# Designing a Minibinder Against RecU: A Worked Example

The target is the Holliday junction resolvase RecU from Bacillales, and the binder is a minibinder of 63 residues.

Target sequence: MYKGRAIAFEAKSTENPTRFDLKNIAHHQLDYLEKAEKMGAICFFLIEFSKDKSVFAVPLSVIQSHIRMSHQPKGKKSIPRADFDIYGHLVDQTERAPVDYLIHR

Starting design: MLTPKEFAEKIAKALGNLEVVDASYSEEDDVLFIVLSKDGEYLDIVIVDSDKLELIERIFGIR

The predicted pose of the binder on its target:
Amino acid sequence: MYKGRAIAFEAKSTENPTRFDLKNIAHHQLDYLEKAEKMGAICFFLIEFSKDKSVFAVPLSVIQSHIRMSHQPKGKKSIPRADFDIYGHLVDQTERAPVDYLIHR
Amino acid sequence: MLTPKEFAEKIAKALGNLEVVDASYSEEDDVLFIVLSKDGEYLDIVIVDSDKLELIERIFGIR
Repeated sequence: MYKGRAIAFEAKSTENPTRFDLKNIAHHQLDYLEKAEKMGAICFFLIEFSKDKSVFAVPLSVIQSHIRMSHQPKGKKSIPRADFDIYGHLVDQTERAPVDYLIHR
Repeated sequence: MLTPKEFAEKIAKALGNLEVVDASYSEEDDVLFIVLSKDGEYLDIVIVDSDKLELIERIFGIR
């Protein structure tokens, strides 16, 4: 179902097996995705943990929430791997349908 | 080095042999714009950060 649909995304990879450091997200890249979402695009990150080759589709809103928390005193500056299992969507790299997760959430 | 159109064709094939209507790159924003179509309907794809196109190829299983 593609009519009138727009998606916008950025891919990242980390060699850290237990967390994704928020410093990996450039401020201007985040700003671009936020603008695209306001214009109606479905926005997300594709994040690979390179040690085990797992890939997660993570909605922009989840990333934004972690960034907001990181600005608090003693706030974490990274997203722990367990949060990807909870709030992300594991992408099956053997299928041609990773876009289905992107389009449907 | 792939051109925007060549990369878009790989993505289009991976998504089910969609047709590439347009592909362009914005150096100012470092963003790749791709327009695909299927059965007269359009899908706009925006990819941020051109340094990650090889990673995207790997994730989508395209070469």

Every structure and outcome below was computed by a prediction model; none has been tested in the laboratory.

## A14→V + D29→E + I56→P + R58→E

This variant changed A14 in helix 1, D29 in a loop, and I56 and R58 in helix 2. It was predicted to be strongly damaging, and the starting design stayed the best so far. In that design, I56 lay against the target's F9 and A11, R58 formed a salt bridge with the target's E48, D29 touched the target's Y32, and A14 had no steady contact. The model could not settle on a way for the variant to dock, so no new contacts can be read. A likely contribution came from helix 2, where proline tends to disrupt a helix and glutamate at 58 would repel E48.

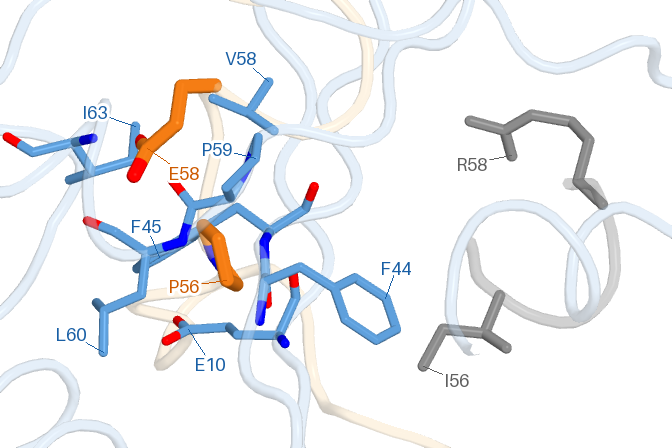
R58→E and I56→P laid onto the earlier design's pose, with old side chains gray, new ones orange and target residues, including E10, F45 and L60, in blue. In every panel, a dashed line is a polar contact in that particular model; the discussion ignores those that don't recur across predictions.

## D44→E + L55→F

D44 sat in strand 3 and L55 in helix 2. By the model, the variant was far less likely to bind, so neither mutation was kept. E44 preserved everything D44 had done: backbone H-bonds to the target's R5 and I7, and packing on A6. F55 still reached A11, K12 and E48, but exchanged S13 for L46 and V55. Elsewhere, the binder's L15 lost V99, and D49 lost both its packing on E10 and its H-bond to Q29. The larger phenylalanine ring may have disturbed the fit around it, though the pairing of mutations leaves this open.

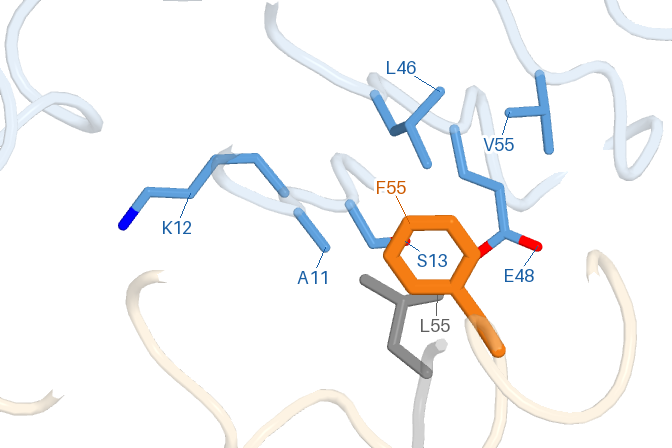
L55→F beside the target's A11, K12, S13, L46, E48 and V55.

## I45→T + I47→L

Both mutations fell in strand 3, the binder's edge along the target. The variant was predicted to weaken binding greatly, and the starting design was retained. I45 had packed on the target's I7, and I47 on F9. With both replaced, the model gave no dependable docked arrangement. Threonine is more polar than isoleucine, which probably suited the oily I7 less well, but the effect of I47→L cannot be separated from it.

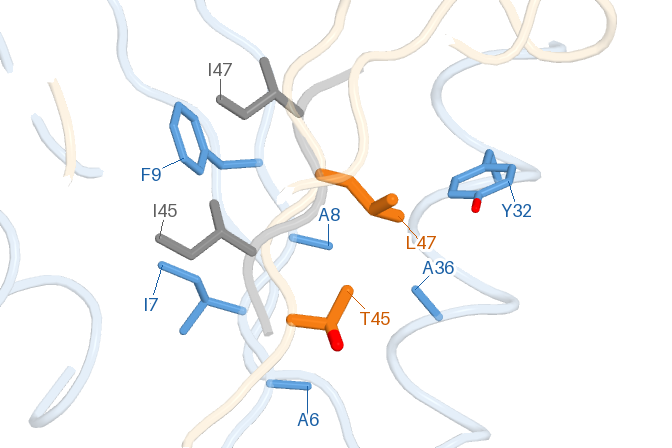
I47→L and I45→T laid onto the earlier design's pose, near the target's I7, A8, F9 and Y32.

## K13→W + I45→F + V46→G + I47→W

Here one mutation was in helix 1 and three were consecutive in strand 3. The model again predicted severe damage, and nothing was carried forward. K13 had no steady contact to lose. V46, however, had packed on the target's A8 and Y32 while its backbone H-bonded to I7 and F9, between I45 on I7 and I47 on F9. The variant's docking was too uncertain to interpret. Glycine has no side chain with which to cover A8 and Y32, a plausible part of the loss alongside the two bulky aromatic replacements.

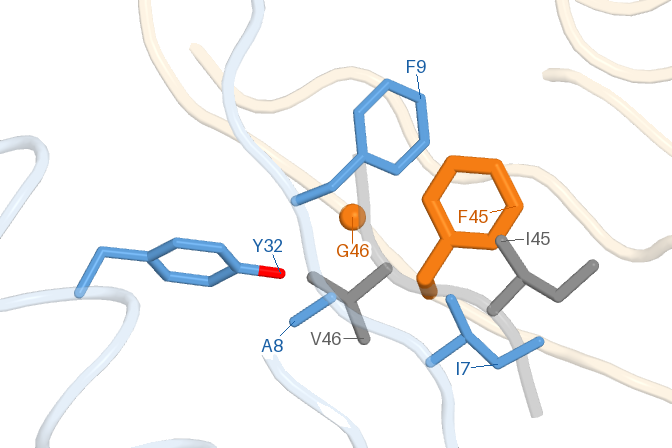
V46→G and I45→F near the target's I7, A8, F9 and Y32.

## L55→R + I56→V

These neighbors lay in helix 2. The variant was far less likely to bind, by the model, and the starting design remained the best so far. R55 kept its packing on the target's A11, K12 and S13, and its side chain gained an H-bond to the backbone of A11, but the contact with E48 disappeared. V56 held on to F9 and lost A11, which the binder's K52 also left. Placing a positive arginine beside the positive K12 was probably unfavorable, despite the new H-bond.

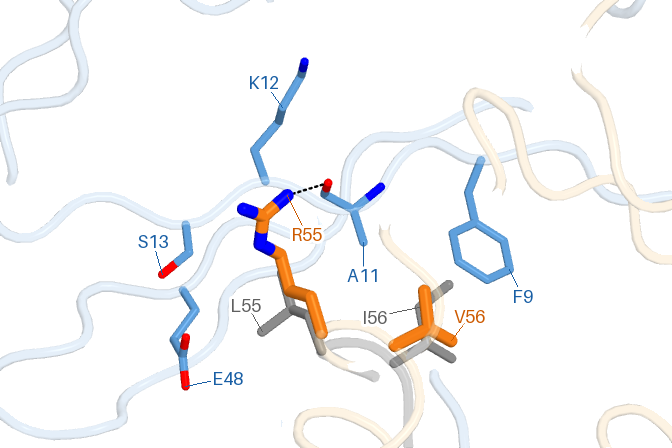
L55→R and I56→V near the target's F9, A11, K12, S13 and E48.

## L15→F + L18→Y + L43→I + L55→R

The changes spanned helix 1 (L15), a loop (L18), strand 3 (L43) and helix 2 (L55). Together they were predicted to be highly damaging, and all four were dropped. F15 kept the target's V99 and added A97, while Y18, like L18, had no steady contact. I43 made only a faint contact with R5, where L43 had packed. R55 again lost E48 while staying close to K12, so repulsion between these positive charges may have contributed once more.

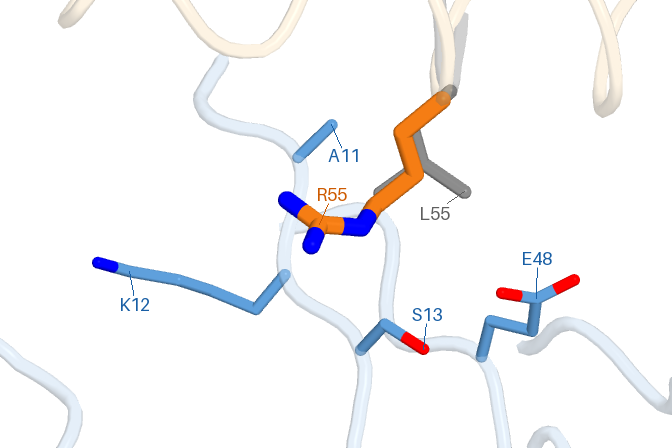
L55→R near the target's A11, K12, S13 and E48.

## K38→W + I45→Q + I56→E

K38 was in strand 2, I45 in strand 3 and I56 in helix 2. The predicted effect was a large loss of binding, and the best design so far did not change. K38 had made no steady contact, whereas I45 had packed on the target's I7 and I56 on F9 and A11. No trustworthy pose emerged for the variant. Polar glutamine and charged glutamate were probably poor replacements for oily side chains facing such nonpolar residues.

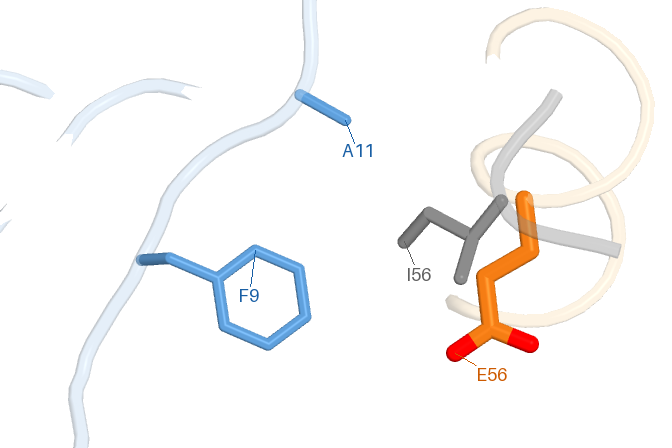
I56→E near the target's F9 and A11.

## L43→E + V46→A + L55→F + F60→L

Two mutations were in strand 3 and two in helix 2. The variant was much less likely to bind, by the model, and was set aside. E43 only grazed the target's R5. A46 kept the backbone H-bonds to I7 and F9 and still touched A8 and Y32, and F55 retained all of L55's contacts. L60 exchanged F60's packing on V99 for a slight touch on P98, and K52 lost A11. Alanine's smaller side chain offers less oily surface to A8 and Y32, which may explain some of the drop.

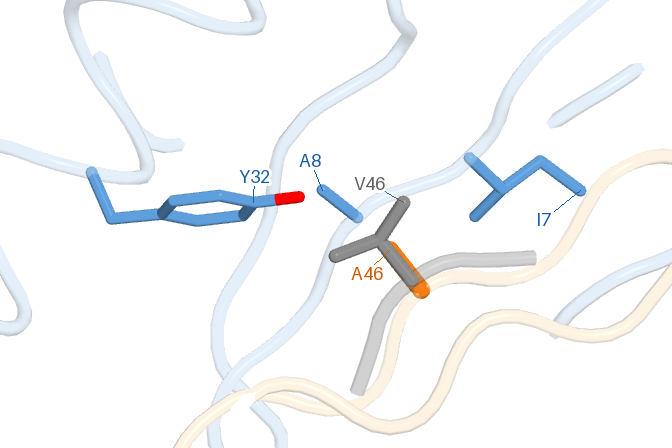
V46→A near the target's I7, A8 and Y32.

## D44→T + V46→I + I56→V

D44 and V46 were in strand 3, I56 in helix 2. This variant was more likely to bind, by the model, and became the best design so far, with all three mutations carried forward. T44 kept the backbone H-bonds to the target's R5 and I7 and the packing on A6. I46 likewise preserved V46's contacts with I7, A8, F9 and Y32. V56 stayed on F9 but lost A11, while the binder's V48 gained F9. Isoleucine's slightly larger oily side chain may have covered A8 and Y32 better, but the three effects were not separated.

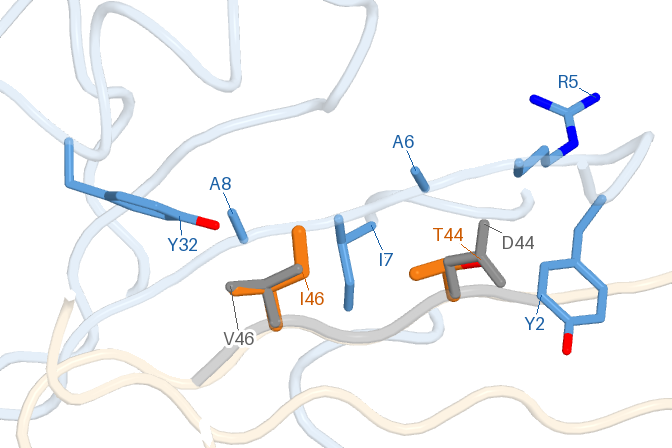
V46→I and D44→T near the target's Y2, R5, A6, I7, A8 and Y32.

## D22→E + Y42→W + T44→G + I59→T

D22 was in strand 1, Y42 and T44 in strand 3, and I59 in helix 2. The combination was predicted to be severely damaging, so the previous variant remained the best. W42 packed on the target's G4 and R5 instead of Y2 and K3, and its backbone H-bond moved from R5 to G4. G44 kept its backbone H-bonds but lost A6. T59 exchanged V55 for V91 while keeping L46 and P98, and E22 lost a faint touch on Y2. The binder's L43 also lost I103. Threonine's added polarity was probably a poor match for the oily surroundings of position 59.

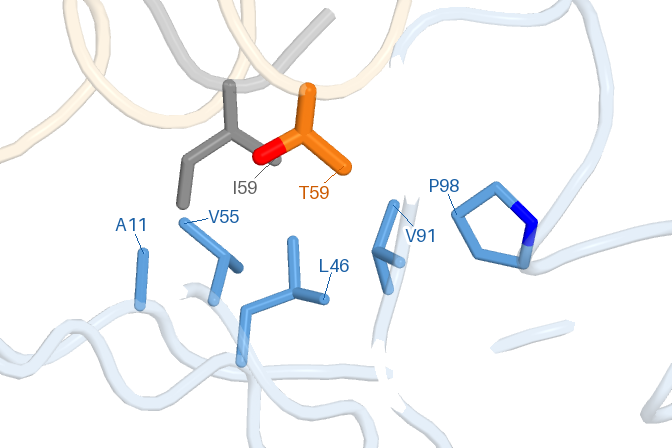
I59→T near the target's A11, L46, V55, V91 and P98.

## F33→I + T44→Q + L55→S

These positions were in strand 2, strand 3 and helix 2, respectively. The model predicted a large weakening, and none of the mutations was adopted. I33 touched the target's Y32 as lightly as F33 had, and Q44 retained all of T44's contacts. S55, by contrast, gave up A11 and K12 and only brushed S13. The binder's K52 lost A11 too, although D49 gained a salt bridge with K12. Small, polar serine probably could not replace leucine's oily contact.

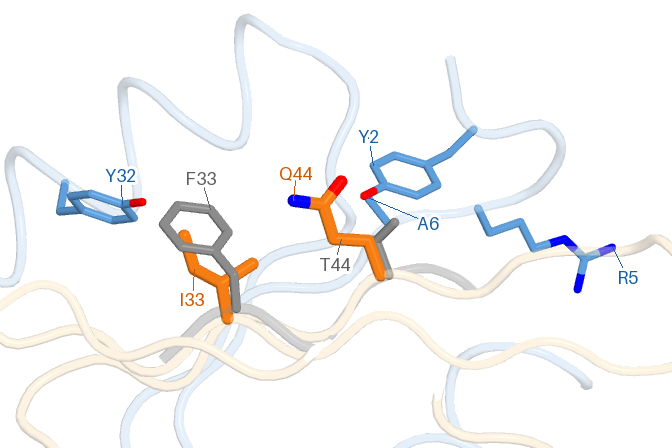
T44→Q and F33→I near the target's Y2, R5, A6 and Y32.

## F33→K + S37→K + D51→S + F60→L

F33 and S37 were in strand 2, D51 in a loop and F60 in helix 2. The variant was predicted to be advantageous and became the best design so far, carrying all four mutations forward. K33 gave up only a faint touch on the target's Y32, and positions 37 and 51 made no steady contact before or after. L60 moved from F9, A97 and P98 to L102. Elsewhere, A14 gained V99, L15 gained I103, and Y42's backbone gained an H-bond to K3, while L43 lost I103 and K52 lost A11. These mixed changes do not show which mutation helped.

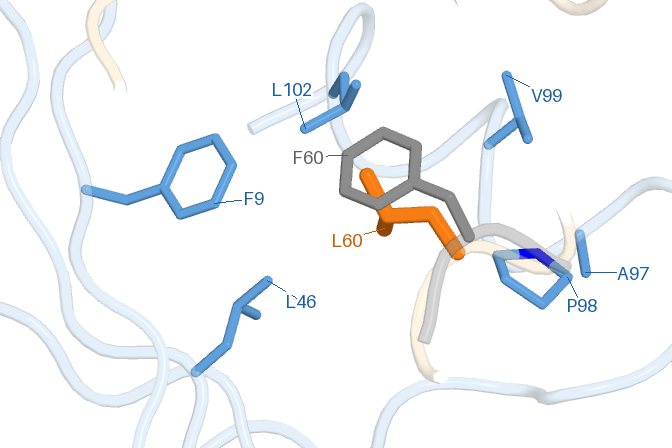
F60→L near the target's F9, L46, A97, P98, V99 and L102.

## L18→Y + S26→D

L18 was in a loop and S26 in strand 1. Binding was predicted to strengthen, and both mutations joined the best design so far. Neither position had a steady contact with the target before or after. Elsewhere, the binder's L15 gained D100, and T44 gained packing on Y2 and a side-chain H-bond to the backbone of K3. In exchange, A14 lost V99, and Y42 lost Y2 and its backbone H-bond to K3. The contacts do not reveal how the two mutations led to the improvement.

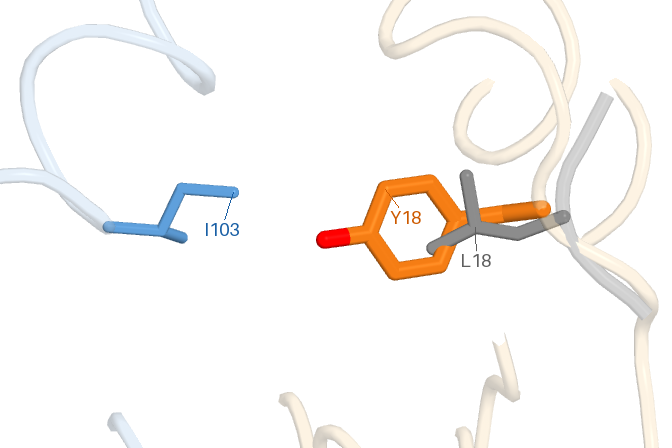
L18→Y near the target's I103.

## T44→D + K52→N + L55→I

The mutations were in strand 3, a loop and helix 2. The variant was less likely to bind, by the model, and the best design so far was unchanged. D44 kept the backbone H-bonds to the target's R5 and I7 and the packing on A6, but lost Y2 and the side-chain H-bond to K3's backbone. N52 replaced a like-charge approach to K12 with packing on A11 and an H-bond to its backbone. I55 preserved L55's contacts. The contacts lost by T44 may have outweighed N52's gains.

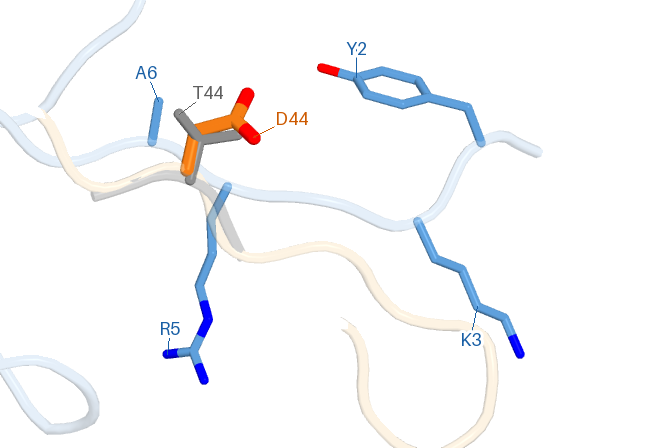
T44→D near the target's Y2, K3, R5 and A6.

## Y18→W + L60→F

Position 18 was in a loop and position 60 in helix 2. The pair was predicted to be damaging, and Y18 and L60 were kept. W18 made no steady contact, just like Y18. F60 held the target's P98 and V99 and added F9, yet the binder's L15 lost V99 and D100, gaining only A97. The bulkier ring may have displaced L15 from its better position.

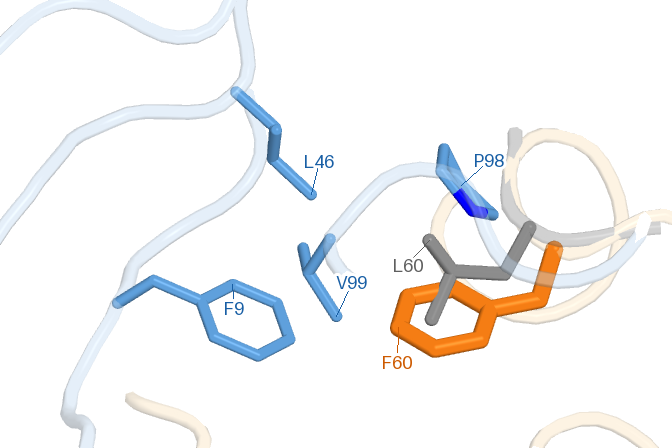
L60→F near the target's F9, L46, P98 and V99.

## D49→S + I59→L + L60→F

D49 was in a loop, I59 and L60 in helix 2. This variant was predicted to bind less well, and the best design so far stood. S49 lost D49's packing on the target's E10 and Q29 and its H-bond to Q29, although the binder's S50 formed H-bonds to both residues. L59 exchanged V55 for P98 and V99, and its backbone gained an H-bond to V99. F60 gained F9 but lost P98, and L15 again lost V99 and D100. As before, the larger ring at 60 may have crowded L15.

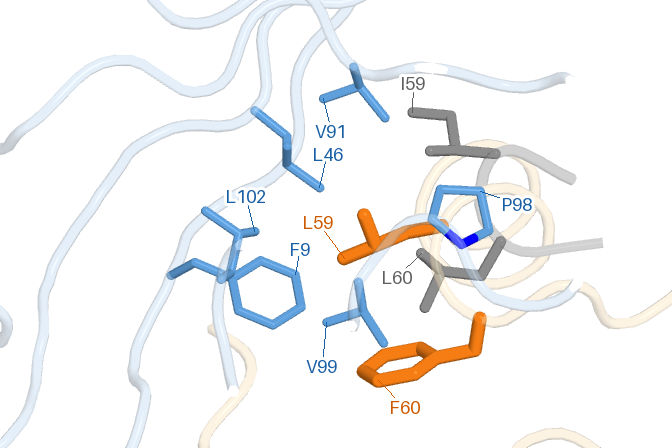
I59→L and L60→F, with the old binder laid onto the new pose, near the target's F9, L46, V91, P98, V99 and L102.

## The Overall Best Design

The best design overall was the one carrying D44→T, V46→I, I56→V, F33→K, S37→K, D51→S, F60→L, L18→Y and S26→D. By the model, it was far more likely to bind than the starting design.

Final design: MLTPKEFAEKIAKALGNYEVVDASYDEEDDVLKIVLKKDGEYLTIIIVDSSKLELVERILGIR

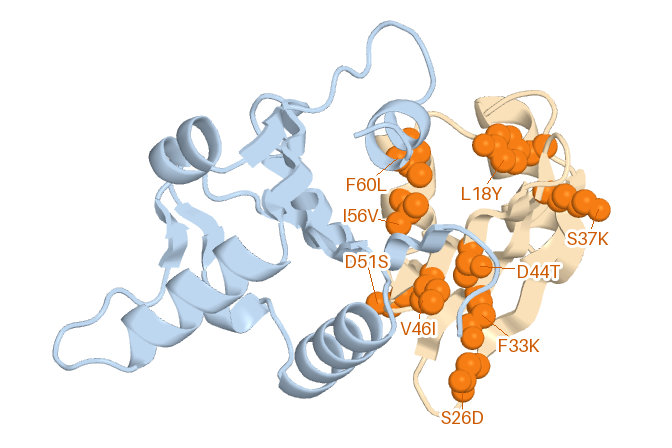
The whole final complex, with the target pale blue, the binder pale orange and the side chains that differ from the start shown as orange spheres.

## What This Target Wants from a Binder

The predictions favored a binder whose strand 3 ran along the target's R5, I7 and F9 through backbone H-bonds. Its side chains there needed to be oily: isoleucine at 45 and 47, facing I7 and F9, and isoleucine at 46, over A8 and Y32. Glycine and alanine at 46 appeared only in losing variants. At 44, threonine was favored, with packing on Y2 and A6 and an H-bond to K3's backbone.

Helix 2 called for leucine at 55, valine at 56 and isoleucine at 59. Arginine, serine, phenylalanine and isoleucine at 55 all appeared in losing variants, though always with other mutations. At 56, proline and glutamate were best avoided; valine appeared in both losing and winning variants. R58 suited the target's negative E48, and D49 kept an H-bond to Q29. Leucine at 60 was favored over phenylalanine in the later designs, perhaps because it left room for L15 to reach V99, D100 and I103.

Positions 18, 26, 37 and 51 made no steady contact, yet their mutations accompanied predicted gains, so contacts alone were an incomplete guide. Because most mutations were tried in groups, these preferences are best treated as starting points for single-mutation tests.